Side-chain changes in a nanobody against a Saccharopolyspora sugar kinase

The target was a sugar (pentulose or hexulose) kinase from Saccharopolyspora.

Target sequence: MPRTFAETLSFVLRYQAESAEDVAARLRQLGLLGATAEWLEGVAAGAVFASDLEQRALAQVLRVPLEYFADPRTTALVDAVLVLTAALQQRNMQLVGPCRCGSVSAQDYLALYAALLLGSSVNS

Starting nanobody (VHH), numbered sequentially rather than by an antibody scheme: EVQLVESGGGLVQAGGSLGLSCSASGLIFSTSSMGWYRQAPGKQREFVARIWRKGKISYADTVKGRFTISRDNAKNTVYLQMNSLKPEDTAVYYCSSLDKSWNNYWGQGTLVTVSS

Computed backbone of the complex, before any changes:
């Protein structure tokens, strides 16, 4: 069964270990003044629909490509990076994510994935 | 292991009522938001109702005024009372939980059939 927007959002929130309050605050800083922790929980649970504008703001705040929510190849790539990053953080390894103001692209995630594979396979 | 077990599904005539329950184990129920979703044959799973840990409630527009969600934290159980049922309410109804760590858990579903 294809994943919904809500399921994909829940996945990224879980693996980035984001609190609802922190994400909502960052969304408000982008101008989504109605963004609350409860609103975000509702969207992640599939109880509230997010508009196109709200989806773009979520992608920006969570530093994922907008295509993550719609394109299966981008979804698989981002998921792989999220899982690996979370596993390394559980071992107290420090990782630096994409350091860009604004949008993060699928190409940024390809570079991260390659770096993570090289690090885990060479320097284990 | 988290387990969500739905019960109460069955066949009911249009205009009738049916109560669903979902028992949860292996999770911290008091800090989880609980919800009901449904999937009709050939359609995507859709939201029905959700109740948050502090008691805030949200309903899909298609069920407002007809369905009531409630929870009993002492029994680790969430309920869905469905009144004024219509044939379009026919679906497999799934219990869902979302915890503070964004883990989504799902039950196996219970079939509700509303005959015209």
């Amino acid at each position: 069964m294809p994943r919904t927007f809500a399921e994909t959002l829940s996945f990224v929130l879980r693996y980035q270990a984001e609190s609802a309050e922190d994400v909502a605050a960052r969304l408000r800083q982008l101008g989504l003044l109605g963004a609350t922790a409860e609103w975000l929980e509702g969207v992640a649970a599939g109880a509230v629909f997010a508009s196109d504008l709200e989806q773009r703001a979520l992608a920006q705040v969570l530093r994922v490509p907008l295509e993550y929510f719609a394109d299966p190849r981008t979804t698989a790539l981002v998921d792989a990076v999220l899982v690996l990053t979370a596993a390394l953080q559980q071992r107290n390894m420090q990782l630096v994510g994409p350091c860009r103001c604004g949008s993060v692209s699928a190409q940024d995630y390809l570079a991260l994935y390659a770096a993570l594979l090289l690090g885990s396979s060479v320097n284990s | 292991e988290v387990q969500l077990v739905e019960s109460g599904g069955g066949l009911v005539q249009a205009g009738g009522s049916l109560g669903l329950s979902c028992s949860a184990s292996g999770l911290i129920f008091s800090t989880s938001s609980m919800g009901w979703y449904r999937q009709a044959p050939g359609k995507q799973r859709e939201f029905v109702a959700r109740i948050w840990r502090k008691g805030k409630i949200s309903y899909a527009d298609t069920v407002k005024g007809r369905f009531t969600i409630s929870r009993d934290n002492a029994k680790n159980t969430v309920y869905l009372q469905m009144n004024s049922l219509k044939p379009e309410d026919t679906a497999v109804y799934y219990c869902s939980s979302l915890d503070k760590s964004w883990n989504n858990y799902w039950g196996q579903g219970t079939l509700v059939t509303v005959s015209s």

All structures and binding effects described here were computed, and would take experiments to confirm.

1. Trp52→Phe, in the binder's CDR2, was predicted to improve binding. The tryptophan had rested against target Gly42 alone, whereas the phenylalanine lay against Glu38, Glu41 and Gly42, which share one face of a target helix. Glycine leaves a shallow spot on a helix surface, and the smaller ring may have settled more easily there, beside the two glutamates. The change was carried forward into the parent sequence, the best design so far.

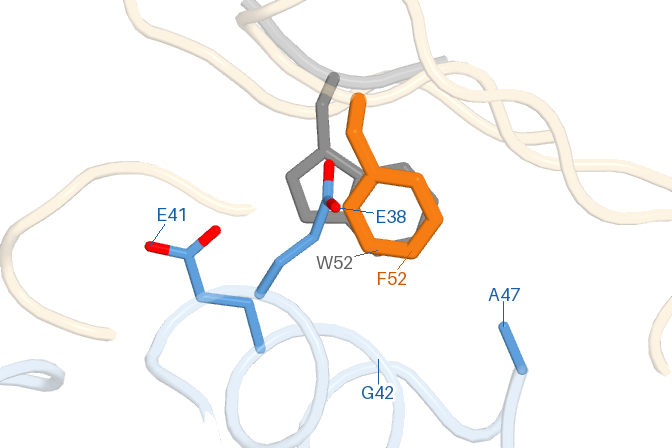
Trp52→Phe, with the old side chain in gray, the new one in orange, and target Glu38, Glu41, Gly42 and Ala47 in blue. Each close-up shows one of several predicted models, with close polar atoms joined by dashes; the text goes by what most predictions agree on, which may be fewer bonds.

2. Lys56→Ser, also in CDR2, ranked higher than the parent sequence. The lysine had formed a salt bridge with target Glu38 in the starting design, but once Phe52 was present it merely lay against that residue. Serine made a hydrogen bond to Glu38 instead. A short hydroxyl side chain plausibly engaged the carboxylate at less cost than holding a long, flexible lysine in place. Ser56 was kept.

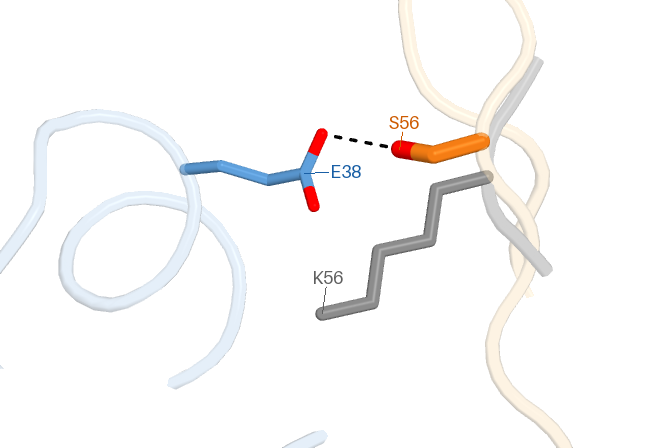
Lys56→Ser beside target Glu38.

3. Ile57→Thr left predicted binding essentially unchanged. Although this CDR2 position adjoined Ser56, neither side chain made a lasting contact with the target, so exchanging one branched residue for a more polar one apparently had little to act on. The parent sequence retained Ile57.

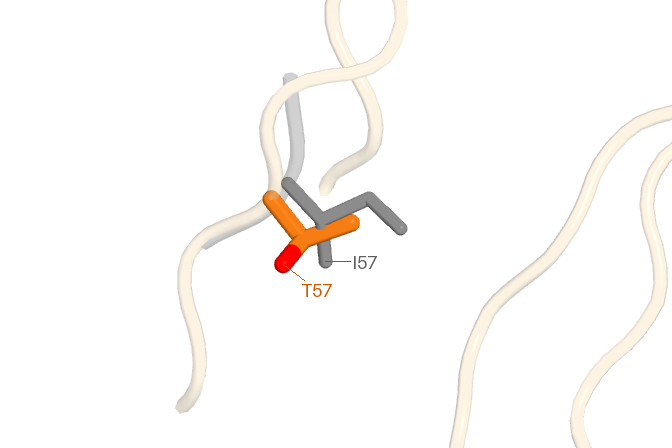
Ile57→Thr, with no target residue near enough to be drawn.

4. Ser101→Gly, in CDR3, ranked about level with the parent sequence. Both residues only grazed target Arg14, which suggested that the serine hydroxyl contributed little. Elsewhere, binder Gln44 picked up a contact with target Met1, without evident benefit. The change was not kept.

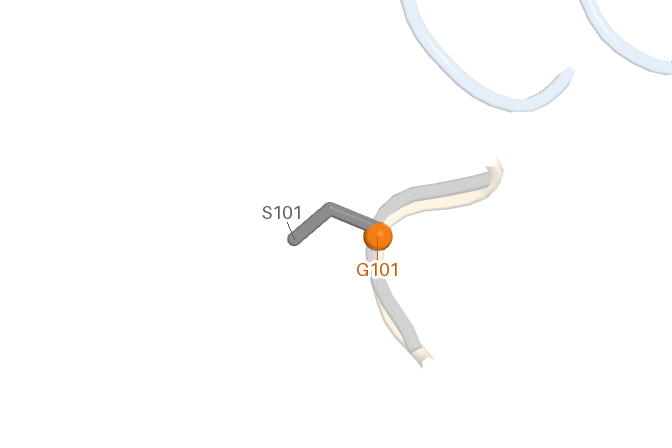
Ser101→Gly, with no target residue close enough to appear.

5. With Phe52→Glu, the nanobody was predicted to bind much more weakly. The glutamate still touched target Glu38, but gave up the ring's packing against Glu41 and Gly42 and brought a negative charge close to Glu41. Lost surface contact and repulsion from this acidic stretch of helix probably both contributed. Phe52 stayed.

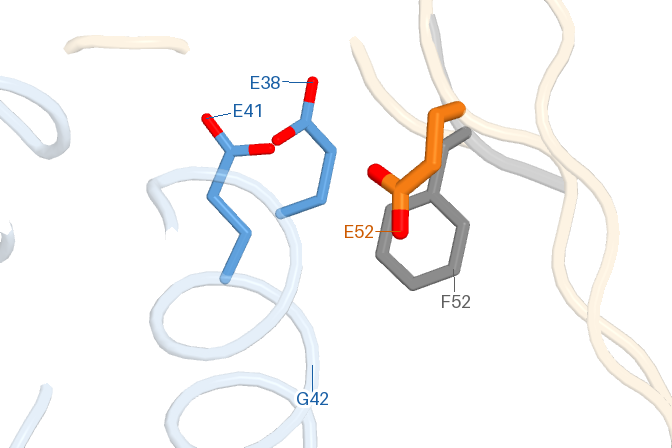
Phe52→Glu with target Glu38, Glu41 and Gly42.

6. Leu98→His, in CDR3, ranked far lower. Like leucine, histidine sat against target Ala44 and Ala45, but the backbone hydrogen bond from binder Trp102 to target Arg14 disappeared. A polar imidazole was probably a poorer partner for alanine methyl groups, and it may also have shifted the loop that carried Trp102. Leu98 was retained.

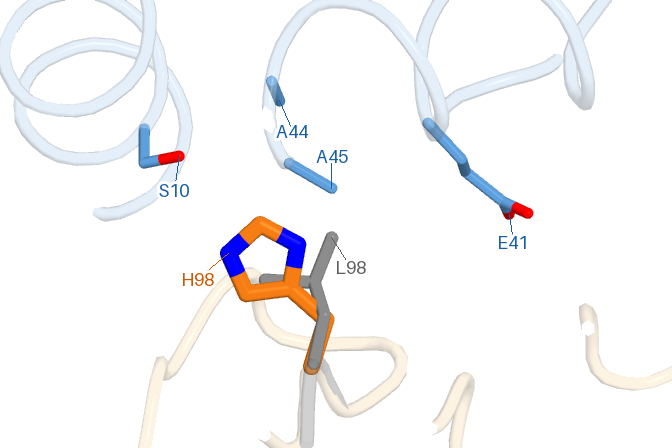
Leu98→His among target Ser10, Glu41, Ala44 and Ala45.

7. Thr31→Asp, in CDR1, made no appreciable difference to the ranking. Neither residue held a steady contact with the target. Unlike the glutamate at binder position 52, this added negative charge was tolerated, presumably because it lay away from the target's acidic side chains. The parent sequence kept Thr31.

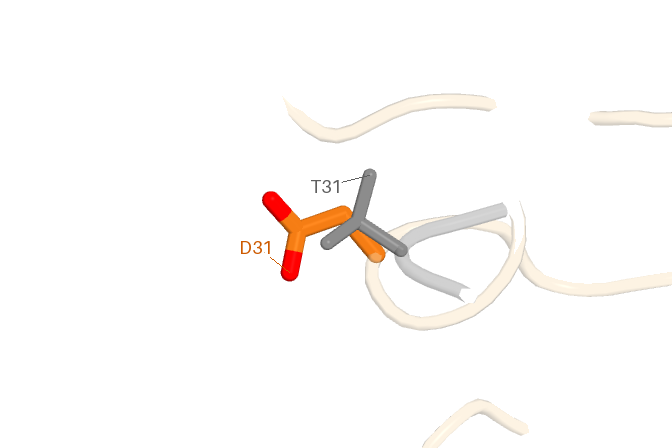
Thr31→Asp, with no target residue within drawing range.

8. Leu98→Phe was predicted to impair binding. The ring preserved the contacts with target Ala44 and Ala45 and reached Ser10 as well, so touching more of the target was not enough. The penalty was smaller than with histidine, consistent with a site that preferred nonpolar side chains but accommodated leucine's shape better than a rigid ring. The change was dropped.

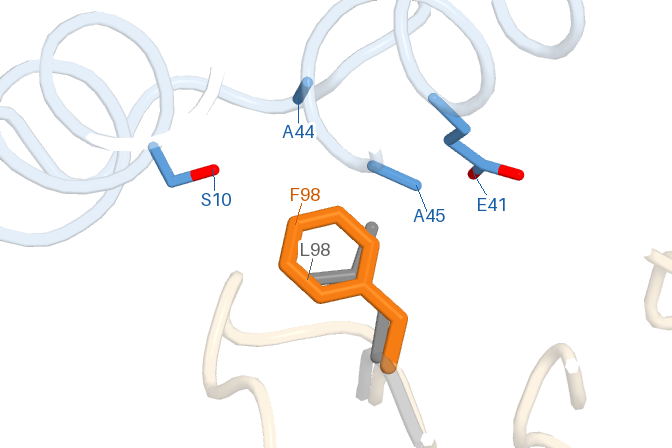
Leu98→Phe with target Ser10, Glu41, Ala44 and Ala45.

9. Arg53→His, in CDR2, ranked far below the parent sequence. Arginine had formed a salt bridge with target Glu41, while histidine made no persistent contact with the target. Being shorter and mostly uncharged near neutral pH, histidine likely lacked both the reach and the charge to pair with that glutamate. Arg53 remained.

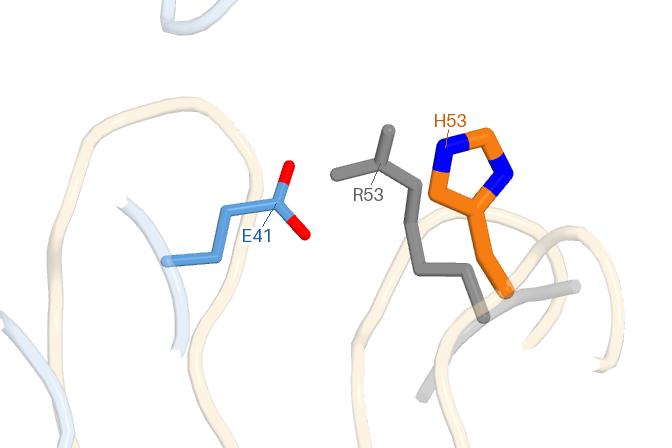
Arg53→His and target Glu41.

10. Ser56→Ile was predicted to weaken binding greatly. Isoleucine lay against target Glu38 but could not reproduce serine's hydrogen bond, and binder Phe52 lost its own contact with Glu38. A new salt bridge from binder Lys54 to the same glutamate did not make up the difference. The branched hydrocarbon may have both deprived the carboxylate of a close polar partner and crowded it away from the ring. Ser56 stayed in place.

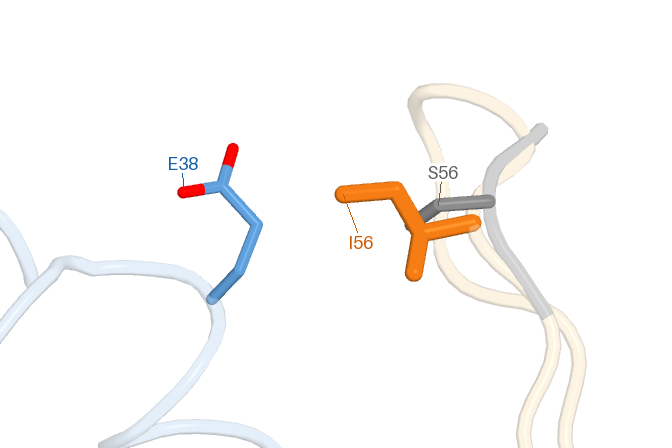
Ser56→Ile next to target Glu38.

11. Phe52→Trp, which restored the starting residue with Ser56 now present, ranked far lower. This time tryptophan covered target Glu38, Glu41 and Gly42 just as phenylalanine had, and added a hydrogen bond to Glu41. Binder Asn104 also gained a hydrogen bond to target Ser10. These contacts did not explain the loss, although its direction agreed with the first step. The parent sequence kept Phe52.

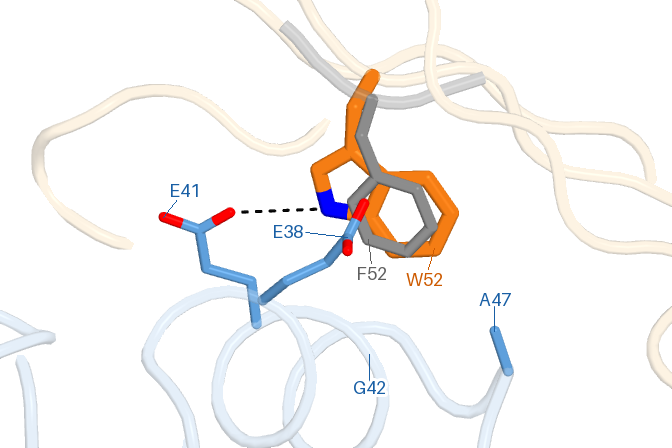
Phe52→Trp with target Glu38, Glu41, Gly42 and Ala47.

12. Leu98→Arg was predicted to impair binding severely. Arginine made hydrogen bonds to target Ser10 and the backbone of Ala44, and still lay against Ala44, but no longer against Ala45. The effects spread across the interface. Binder Gln44 and Asn103 gained hydrogen bonds to the target's Pro2 backbone and Arg14, respectively, and binder Phe47 met target Gly46. Meanwhile, binder Arg50 left target Ala47, and Trp102 lost its backbone hydrogen bond to Arg14, as it had with His98. The new bonds apparently could not offset placing a long, charged group on a small nonpolar patch and disturbing its neighbors. The change was discarded.

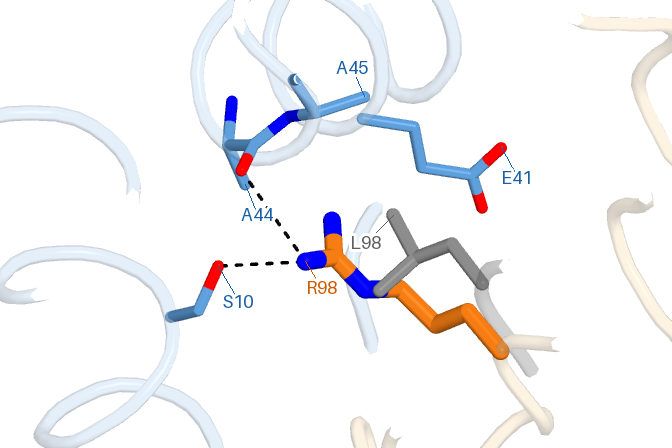
Leu98→Arg among target Ser10, Glu41, Ala44 and Ala45.

13. Trp102→Met, in CDR3, ranked much lower. The tryptophan had nestled among target Leu13, Arg14, Ala20, Leu40, Glu41 and Ala44, with one hydrogen bond to the backbone of Glu18 and another from its own backbone to Arg14. With methionine, the nanobody could not be placed reliably on the target, so no new contacts could be assigned. A slim, flexible side chain probably could not fill the space occupied by the broad indole, despite being hydrophobic. Trp102 was retained.

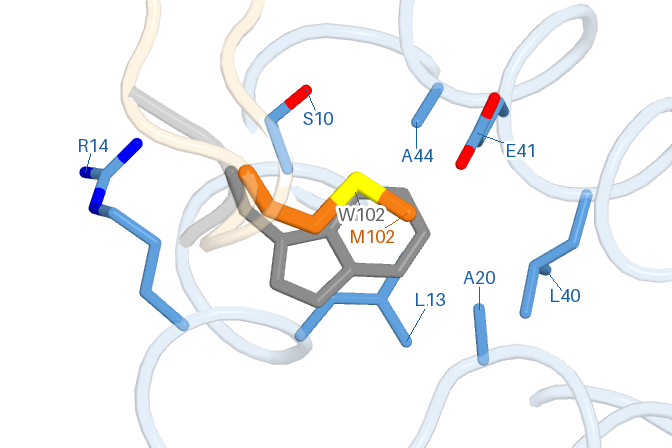
Trp102→Met with target Ser10, Leu13, Arg14, Ala20, Leu40, Glu41 and Ala44.

14. Phe52→Asn gave a design predicted to bind far more weakly. Asparagine only brushed target Glu38 and Glu41 and lost Gly42 altogether. Binder Arg50 also exchanged its contacts with target Ala45 and Ala47 for one with Glu41. Because asparagine is neutral, the result suggested that losing the ring's packing was costly even without the repulsion introduced by glutamate. Phe52 again stayed.

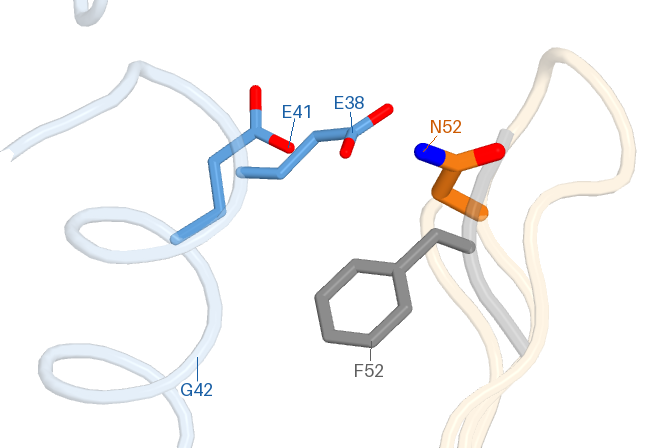
Phe52→Asn beside target Glu38, Glu41 and Gly42.

15. Ser56→Asp fell far below the parent sequence in the ranking. Aspartate remained in contact with target Glu38, but replaced the hydrogen bond with a close approach of two negative charges. Repulsion was the likely cause, and being small and polar was evidently not sufficient at this position. The change was not carried forward.

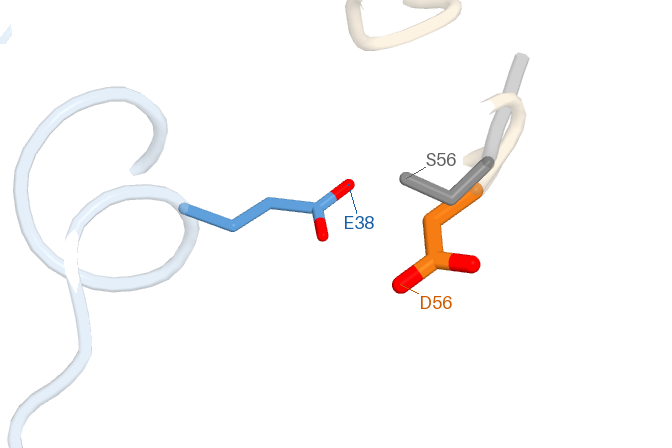
Ser56→Asp and target Glu38.

16. Trp102→Ile was predicted to impair binding sharply. As with methionine, no dependable model of the complex emerged to compare with tryptophan's extensive contacts. Isoleucine has neither a broad, flat surface nor a side-chain donor for the backbone of target Glu18, which supported the inference that this site needed more than hydrophobicity. Trp102 remained in the parent sequence.

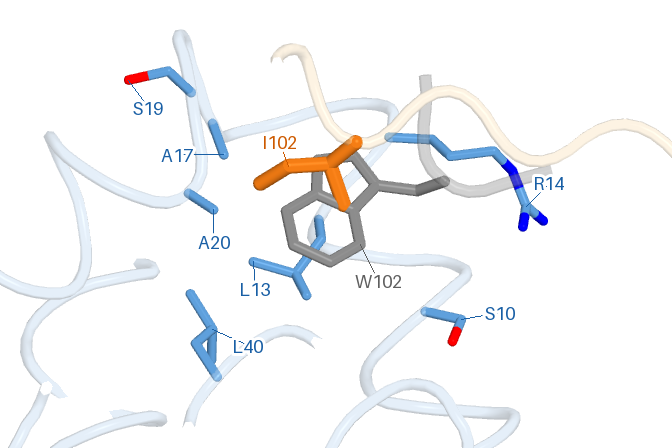
Trp102→Ile with target Ser10, Leu13, Arg14, Ala17, Ser19, Ala20 and Leu40.

17. With Ser58→Leu, in CDR2, the nanobody was predicted to bind more tightly. Serine had scarcely reached Ala47, in the target loop following the helix that carried Glu38 and Glu41, whereas leucine packed against it. Binder Arg50 gave up its contact with Ala47 at the same time. The larger nonpolar side chain probably covered the alanine methyl group better than either polar residue had. Leu58 joined Phe52 and Ser56 in the parent sequence.

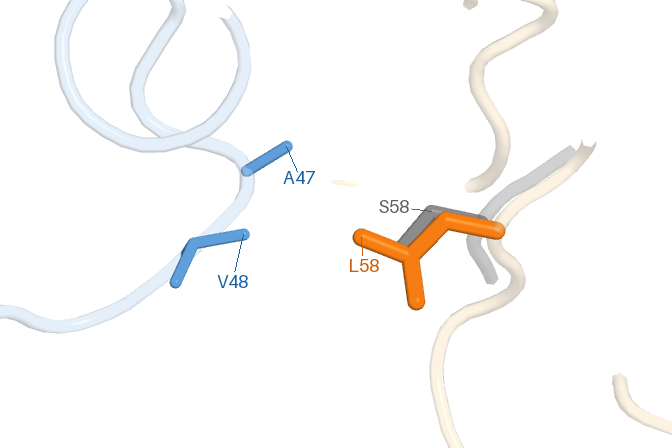
Ser58→Leu beside target Ala47 and Val48.

18. Trp102→Tyr ranked lower than the new parent sequence. Tyrosine held on to target Leu13 and Ala44 and preserved the backbone hydrogen bond to Arg14. It lost the packing against Arg14, Ala20, Leu40 and Glu41, along with the hydrogen bond to the Glu18 backbone. The penalty was milder than those for methionine and isoleucine, though these had been tried before Leu58 was present, suggesting that a single aromatic ring could do part of the indole's job. Trp102 was kept.

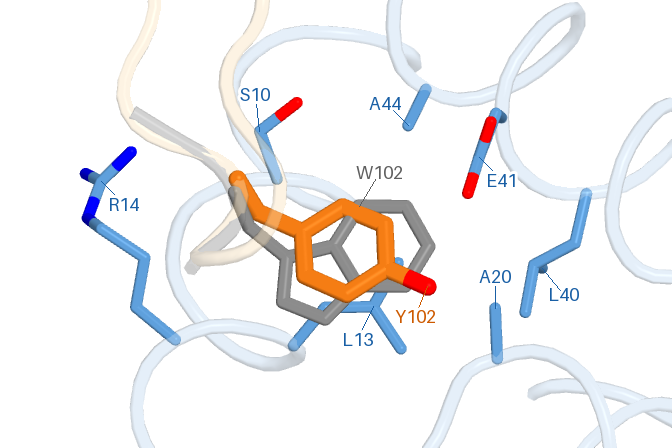
Trp102→Tyr with target Ser10, Leu13, Arg14, Ala20, Leu40, Glu41 and Ala44.

The best design overall was the one from step 17, combining Trp52→Phe, Lys56→Ser and Ser58→Leu. It ranked far higher than the starting nanobody, and its interface was predicted with confidence.

Final sequence: EVQLVESGGGLVQAGGSLGLSCSASGLIFSTSSMGWYRQAPGKQREFVARIFRKGSILYADTVKGRFTISRDNAKNTVYLQMNSLKPEDTAVYYCSSLDKSWNNYWGQGTLVTVSS

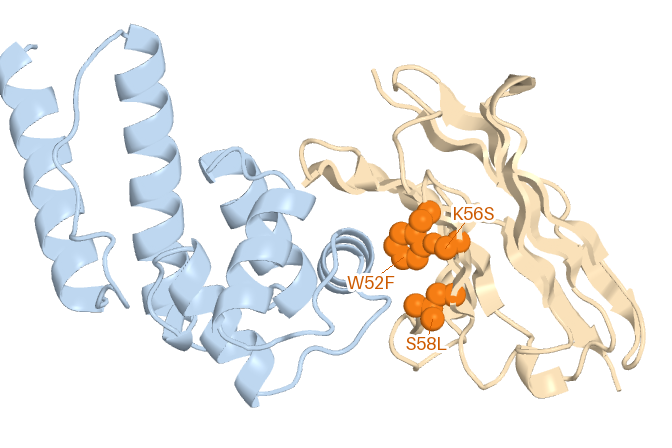
The whole final complex, with the target in pale blue, the binder in pale orange and the side chains that differ from the start as orange spheres.

In CDR3, the predictions favored two residues present from the start. Trp102 made the broadest contact, spanning the target segments around Leu13 and Leu40 while hydrogen bonding to Arg14 and the Glu18 backbone, and none of its replacements matched it. Position 98 favored a medium-sized aliphatic side chain, leucine, against target Ala44 and Ala45, and in the final model it touched Glu41 too.

In CDR2, the predictions favored phenylalanine at 52 over target Glu38, Glu41 and Gly42, a small neutral hydrogen-bond donor at 56 for Glu38, and a nonpolar leucine at 58 for Ala47. Arginine was strongly preferred to histidine at 53, although its salt bridge to Glu41 was not among the final model's contacts. The rest of that interface was never varied: binder Tyr37 hydrogen bonded to the backbone of target Ala45, binder Phe47 and Arg50 lay against target Ala47 and Ala45, respectively, and binder Asn104 hydrogen bonded to target Ser10.

The predictions disfavored acidic side chains facing target Glu38 and Glu41, a larger ring or a small amide at binder position 52, branched hydrophobic bulk at 56, rings or positive charge at 98, and smaller substitutes for tryptophan at 102. The changes tried at 31, 57 and 101 mattered little. Overall, they favored side chains matched in size and polarity to their patch of the target, even over alternatives that made more hydrogen bonds.